# Mutating a minibinder against the small subunit of bacterial acetolactate synthase

Target sequence: MKKIYSILVENQSGVLAKVAGLFWRRCFNIDSLTVGETEDHSVSNMVIVSSGEKKTLEQVEKQLNKKLDIIKVRTFTETQGITRELLLVKLRYNRENRKDIMENCQILGAKILELSKNQMVIEMCDTPERIQMFLDTLKTVSILECARTGTLAMLKLSEGNA

Starting binder sequence: GRSDIEEKINILPQPNGYVLIAAELRFLAKQPDGKRRPQNLRVSVYVPAKNADATIEAIREIAREAS

This is the structural model for those sequences.
Amino acid sequence: MKKIYSILVENQSGVLAKVAGLFWRRCFNIDSLTVGETEDHSVSNMVIVSSGEKKTLEQVEKQLNKKLDIIKVRTFTETQGITRELLLVKLRYNRENRKDIMENCQILGAKILELSKNQMVIEMCDTPERIQMFLDTLKTVSILECARTGTLAMLKLSEGNA
Amino acid sequence: GRSDIEEKINILPQPNGYVLIAAELRFLAKQPDGKRRPQNLRVSVYVPAKNADATIEAIREIAREAS
Repeated sequence: MKKIYSILVENQSGVLAKVAGLFWRRCFNIDSLTVGETEDHSVSNMVIVSSGEKKTLEQVEKQLNKKLDIIKVRTFTETQGITRELLLVKLRYNRENRKDIMENCQILGAKILELSKNQMVIEMCDTPERIQMFLDTLKTVSILECARTGTLAMLKLSEGNA
Repeated sequence: GRSDIEEKINILPQPNGYVLIAAELRFLAKQPDGKRRPQNLRVSVYVPAKNADATIEAIREIAREAS
């Protein structure tokens, strides 16, 4: 079972490790952990994508709600939410693959940020699945650097507001 | 051991003196049966640039506690 935890926390030292520890102690895999400040600089939103048994996932939510640093916890599924990741990739291309790389960027919605004689920097902001689809097109390409964020998520409008 | 954690950390400049830290951590995570199994964890933290070093250390602590 895969769940998204949207956790509103006070900005305090050690909160990142404290929250992650609740998941690890229950033997949950944390696939992704994304943290950023809200409009209130003393408060951050933490998004965790995790998988595990339903009963265990409910226990983690209960434990999170008991912590003083935790303001609010919301859980939802991938279909209930909107998810995005950011990818930056720098690659070396040649005459034989330049056209295919550029076509795949256009087809999948990736943006070429920089282009030189034999290198290209590409940005993609999309769902985890579409980012992986794009990366799969690059399996035979020389990748120089790759930075991929964790998942950012929020509930769809149809699921209601906070 | 601590050398069992493979990490790739990128610090990406952002507007207004912020950075996005994008880390990928690979390690053997301890399981309830006592065995350790491979885990790939992506962590992203959006913070003021002055907090980058402390944030990277906190990210490393997550993987150490899990392994």

All structures and outcomes here are computed predictions rather than measurements.

## 1. Position 58

The variant with A to L at position 58 is predicted to bind about as tightly as the starting binder, which remains the working design. In the binder's helix, A58 only grazes target L16, whereas leucine reaches far enough to pack against it. Binder I62 also picks up target A17, but binder V45 loses its packing on target V35, so the gains and the loss may cancel.

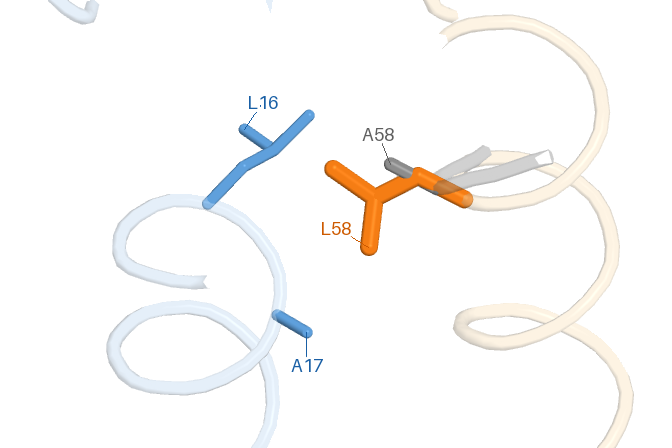
A to L at position 58 beside target L16 and A17, with the old side chain in gray, the new one in orange and target residues in blue. Only one of the repeated predictions is pictured each time, with dashes for its possible hydrogen bonds; only those that persist from model to model count as bonds in the text.

## 2. Positions 18, 42 and 45

Under Y to N at position 18, R to W at position 42 and V to T at position 45, binding is predicted to be strongly disfavored. Binder Y18 hydrogen-bonds to target E37 and H41, contacts the shorter asparagine does not keep. In the binder's third strand, W42 still packs on target R148 but gives up arginine's salt bridge to E85 and its hydrogen bonds to the D31 and T149 backbone. Binder T45 trades packing on target V35 for a backbone hydrogen bond. The lost polar contacts are a likely cause, though no mutation is isolated.

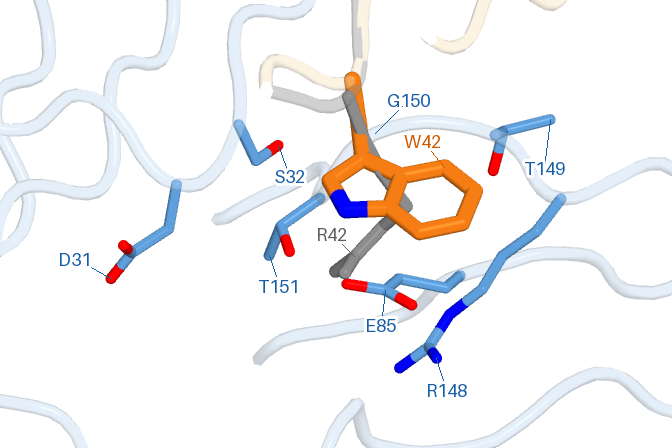
R to W at position 42, with target D31, E85, R148 and T149.

## 3. Positions 46, 48 and 61

Y to W at position 46, P to F at position 48 and E to R at position 61 bring no real change in predicted affinity. Binder W46 keeps the backbone hydrogen bond to target V35 and adds packing on T34 and L152. Binder F48 loses proline's faint touch on target E37, while R61 settles against target A17. The extra packing yields no net benefit, perhaps because binder S44 loses target T34 and binder Q39 shifts its hydrogen bond from the target's I30 backbone to N29.

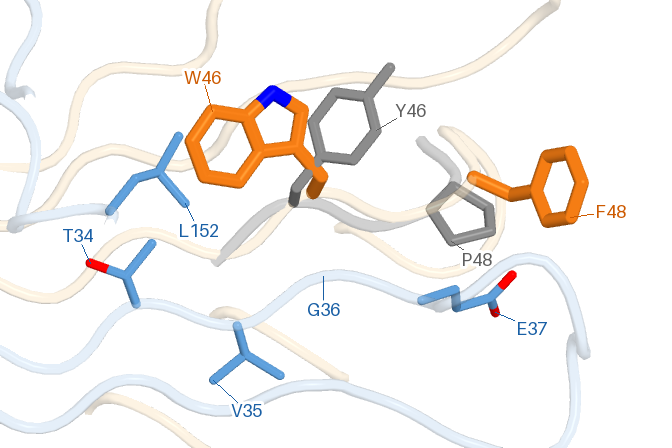
Y to W at position 46 and P to F at position 48, with target T34, V35, E37 and L152.

## 4. Positions 45, 46 and 62

Consider V to L at position 45, Y to S at position 46 and I to A at position 62, which together worsen predicted binding. Binder L45 keeps target V35 and adds L16, and S46 retains the backbone bond to V35. The clearest loss is in the binder's helix, where I62 packs on target L16 and A20 but alanine contacts A17 and W24 instead. Removing hydrophobic bulk here may be costly, although the other mutations could contribute.

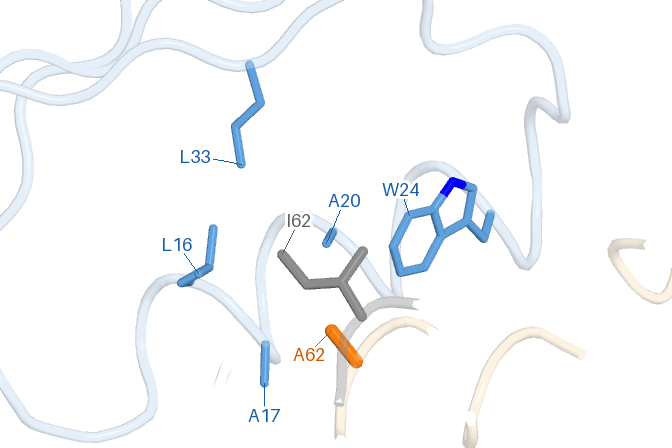
I to A at position 62, with target L16, A17, A20 and W24.

## 5. Positions 27, 43 and 46

With F to E at position 27, V to F at position 43 and Y to W at position 46, the binder is expected to bind far worse. In the working design, F27 rests on target W24 and V43 on target L33. The variant has no reliably placed complex, so its contacts cannot be read. Since W46 is tolerated in variant 3, suspicion falls on putting a charge beside the target's tryptophan or crowding its leucine.

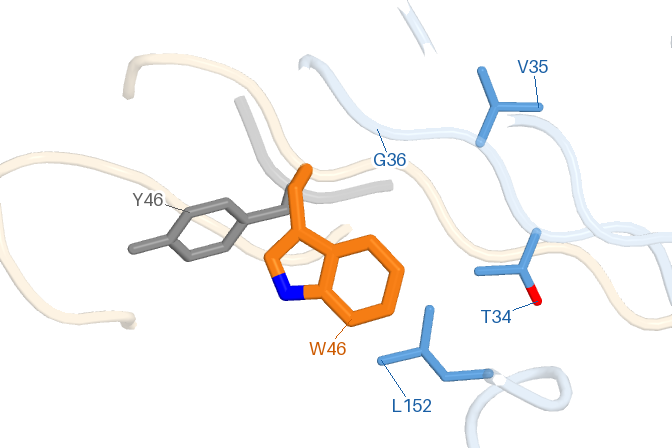
Y to W at position 46, with target T34, V35, G36 and L152.

## 6. Position 22

With A to R at position 22, predicted binding weakens sharply. Binder A22, in the second strand, packs on target T149, whereas arginine lies against A147. Binder N10 and L12 lose their packing on target A147 and L88, and binder Q39 loses its bond to the target's I30 backbone. This mutation stands alone, and the scattered losses suggest that a long, charged side chain does not fit where the alanine sits.

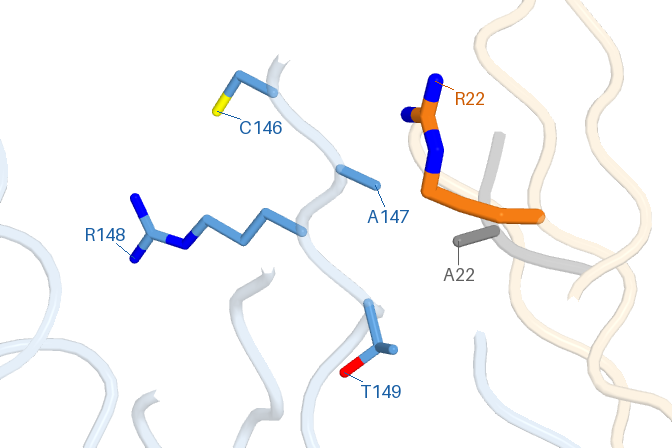
A to R at position 22, with target C146, A147, R148 and T149.

## 7. Positions 32 and 62

The variant with P to R at position 32 and I to K at position 62 is predicted to bind less tightly than the working design. In a binder loop, R32 packs on target C27 just as proline does. Binder K62, like the alanine in variant 4, leaves target L16 and A20 for A17 and W24. The recurring pattern suggests that this nonpolar patch prefers a branched hydrophobic side chain to a small or charged one.

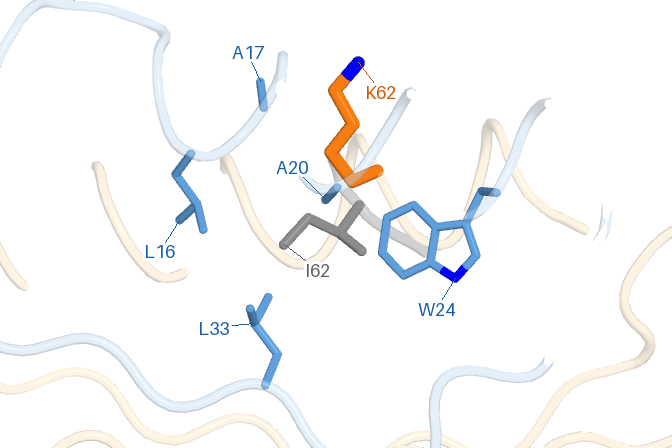
I to K at position 62, with target L16, A17, A20 and W24.

## 8. Positions 18 and 42

Under Y to S at position 18 and R to F at position 42, the modelled interaction is disfavored. Binder S18 loses the tyrosine's contacts with target E37 and H41. Binder F42 preserves backbone pairing with target D31 and L33 and packing on R148, but lacks the E85 salt bridge and the T149 backbone bond. Removing a positive charge near target R148 might seem helpful, yet here, as in variant 2, any relief appears outweighed by the losses at binder positions 18 and 42.

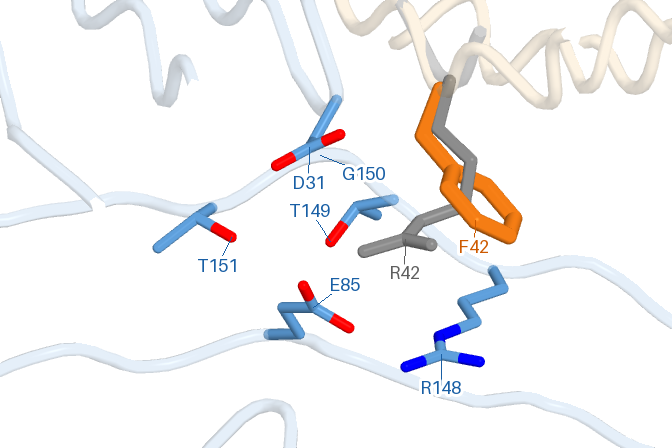
R to F at position 42, with target D31, E85, R148 and T149.

## 9. Position 12

L to I at position 12 leaves predicted affinity essentially where it is. Both side chains pack on target L88 from the binder's first strand, and binder I62 gains a contact with target W24. The two isomers are similarly hydrophobic, and this spot seems indifferent to where the side chain branches. The working design is still the starting sequence.

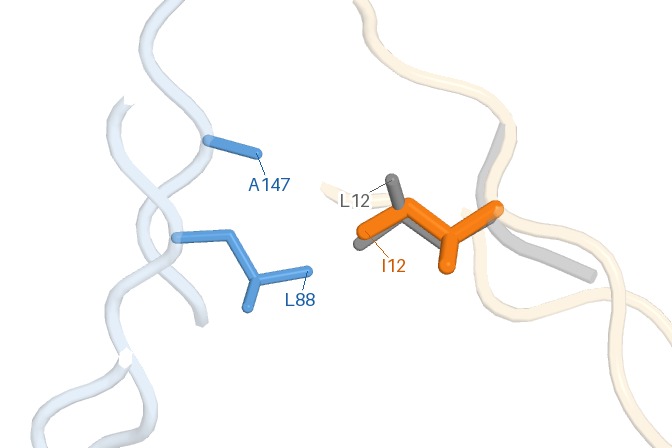
L to I at position 12, with target L88 and A147.

## 10. Positions 12, 44 and 65

Consider L to D at position 12, S to L at position 44 and E to V at position 65, which greatly worsen predicted binding. No dependable binding arrangement emerges, so only the old contacts offer clues. Aspartate puts a charge where binder L12 meets target L88. Binder S44 pairs with the target's L33 and V35 backbone and hydrogen-bonds to the G150 backbone, a setting leucine may crowd. Binder E65 only brushes target A17, making it a less obvious suspect.

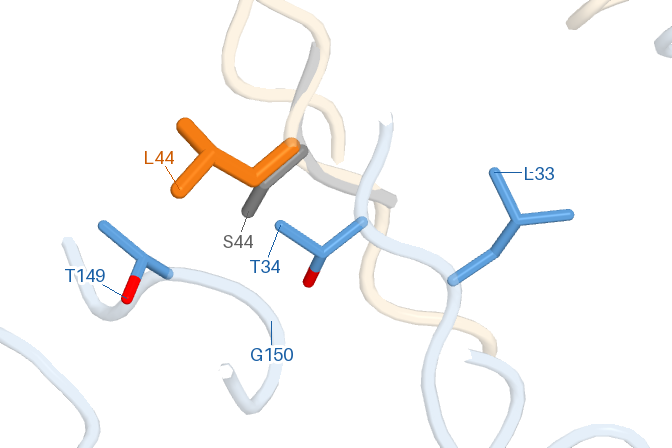
S to L at position 44, with target L33, T34, T149 and G150.

## 11. Position 61

With E to R at position 61 alone, the binder is expected to bind about the same. Glutamate and arginine both merely skim target A17 from the binder's helix. Binder L12 and V45 lose their packing on target L88 and V35 without an evident penalty. Together with variant 3, this suggests that charge at position 61 matters little.

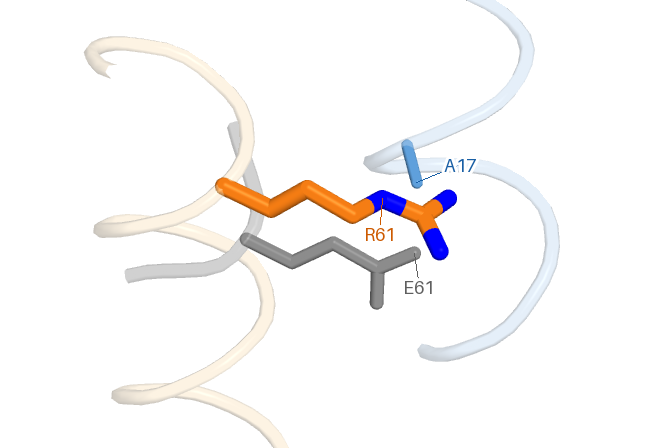
E to R at position 61, with target A17.

## 12. Positions 30 and 65

With K to R at position 30 and E to Q at position 65, predicted binding improves, and this variant becomes the working design. Binder K30 has no lasting target contact, and arginine only just reaches target C27. Binder Q65 packs on target A17 and hydrogen-bonds to its backbone, while binder I62 adds packing on target W24. Glutamine's amide can donate a hydrogen bond to a backbone carbonyl, which a charged glutamate cannot. That plausibly explains the gain, though the mutations are not tested separately.

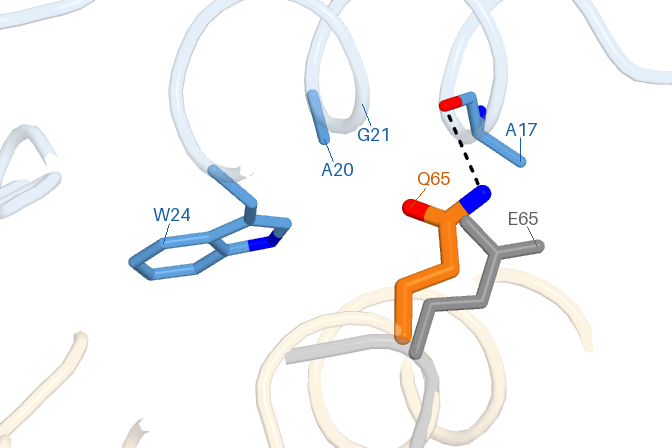
E to Q at position 65, with target A17, A20, G21 and W24.

## 13. Positions 22 and 44

The variant with A to S at position 22 and S to M at position 44 is predicted to bind far less tightly than the working design. Alanine and serine at binder position 22 both make only glancing contact with target R148 and T149. Binder M44 keeps the backbone pairing and reaches target L152, but loses the hydrogen bond to G150. Binder K8 and N10 also let go of target C146 and A147. As in variant 10, replacing a small hydroxyl-bearing residue with a bulkier hydrophobic one may unsettle the fit, although S22 could share the blame.

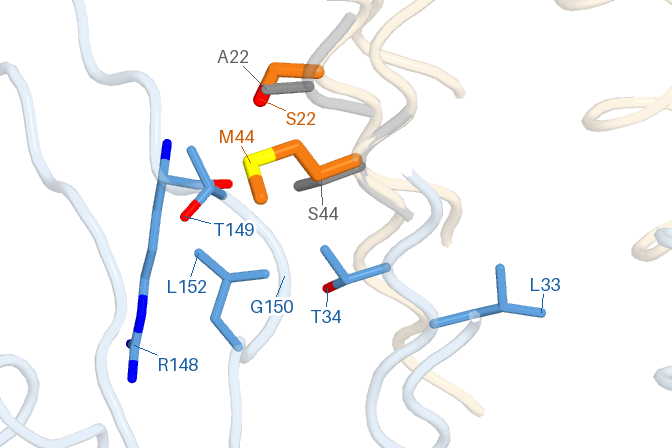
S to M at position 44 and A to S at position 22, with target R148, T149, G150 and L152.

## 14. Position 66

Under A to G at position 66, the modelled interaction is largely unaffected, and the working design keeps its alanine. Near the end of the binder's helix, A66 packs on target W24, which glycine scarcely contacts. Binder L41 also loses packing on target S32. The alanine's methyl group apparently contributes little.

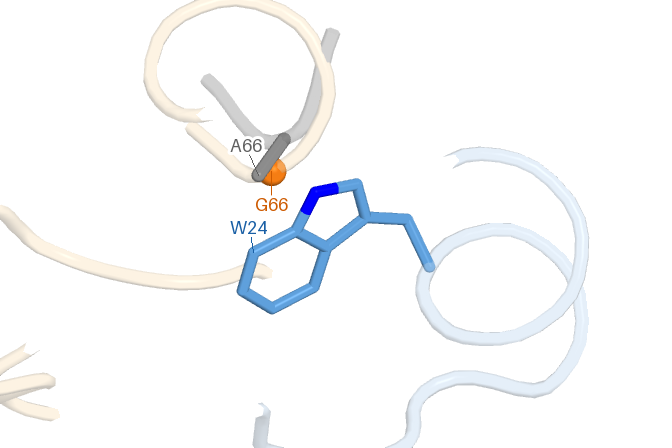
A to G at position 66, with target W24.

## 15. Position 39

Q to H at position 39 improves predicted affinity and is carried into the working design. In the binder's third strand, histidine keeps glutamine's packing on target N29 and its hydrogen bond to the I30 backbone, but gives up W24. Binder Q65 gains a bond to the target's G21 backbone, while binder L41 and S44 lose packing on target S32 and T34. The gain belongs to this mutation, but the contacts do not clearly explain it. The more rigid ring may hold its hydrogen bond in better geometry.

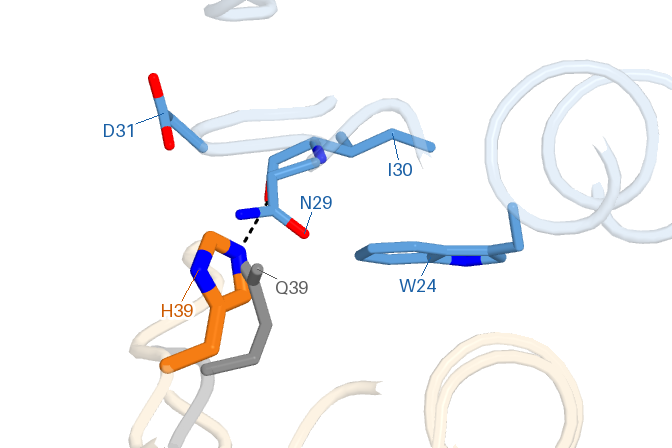
Q to H at position 39, with target W24, N29, I30 and D31.

## 16. Positions 32, 47 and 66

Consider P to R at position 32, V to T at position 47 and A to G at position 66, which together improve predicted binding and all enter the working design. Binder R32 exchanges proline's packing on target C27 for light contact with R26, C27, F28 and T56. Neither residue at binder position 47 holds a target contact, G66 eases off target W24, and binder I62 gains target A17. These modest shifts offer no clear explanation. G66 alone is neutral in variant 14, and R32's presence here points further toward K62 as the problem in variant 7.

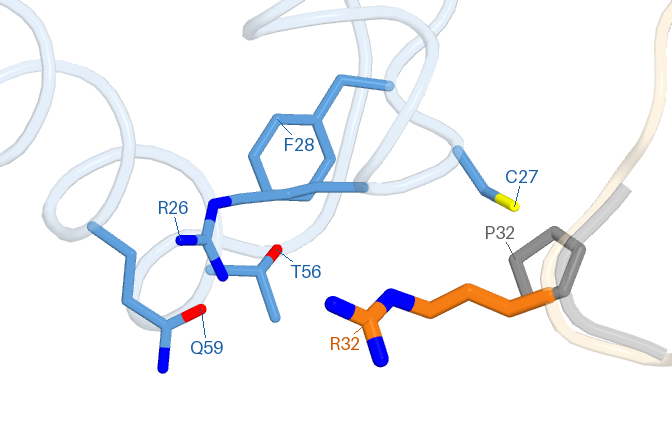
P to R at position 32, with target R26, C27, F28 and T56.

## 17. Position 12

With L to F at position 12, the binder is expected to bind much as before, so the mutation is not kept. Binder L12 now only grazes target L88 and A147, and phenylalanine packs on both. As with isoleucine, a hydrophobic replacement is tolerated, but the fuller contact brings no evident advantage.

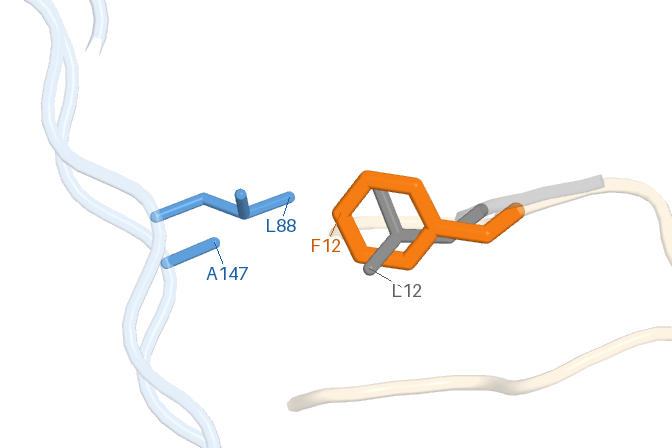
L to F at position 12, with target L88 and A147.

## The resulting design and what the predictions favor

The best design is variant 16, predicted to bind far better than the starting binder and with a confidently modelled interface. It carries R30, R32, H39, T47, Q65 and G66.

Final binder sequence: GRSDIEEKINILPQPNGYVLIAAELRFLARQRDGKRRPHNLRVSVYTPAKNADATIEAIREIARQGS

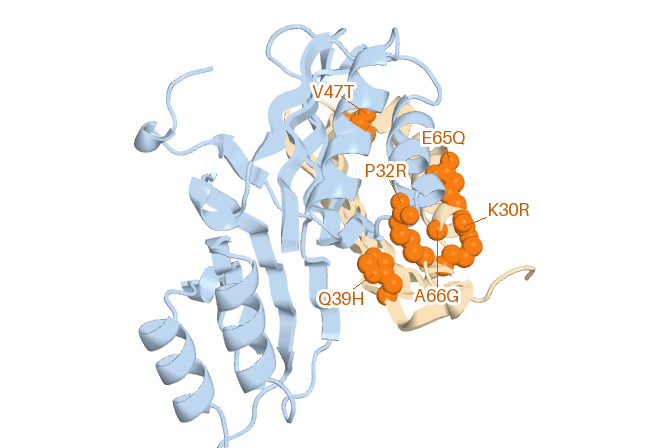
The final complex, with the target in pale blue, the binder in pale orange and side chains that differ from the start as orange spheres.

The predictions favor a binder strand that pairs with the target backbone at D31, L33 and V35, through binder positions 42, 44 and 46. Along it, they favor arginine at 42 for target E85, a small serine at 44 for the G150 backbone, and histidine at 39 beside N29 and I30. Aliphatic binder residues L41, V43 and V45 cover target I30, L33 and V35.

Against the target's helix, the favored binder has hydrophobic I62 on L16, A17 and A20, aromatic F27 on W24, and neutral Q65 bonding to the backbone. Elsewhere, binder Y18 reaches target E37, K8 and N10 hold the target's C146 backbone, and position 22 stays small. Binder position 12 accepts several hydrophobic residues, while extra packing from 12, 46 or 58 brings no net predicted gain.

The clearest thing to avoid is arginine at binder position 22. The predictions also disfavor bulk at 43 or 44, aromatics at 42, short polar residues at 18, alanine or lysine at 62, and acidic residues at 12 or 27, though these warnings all come from variants with several mutations.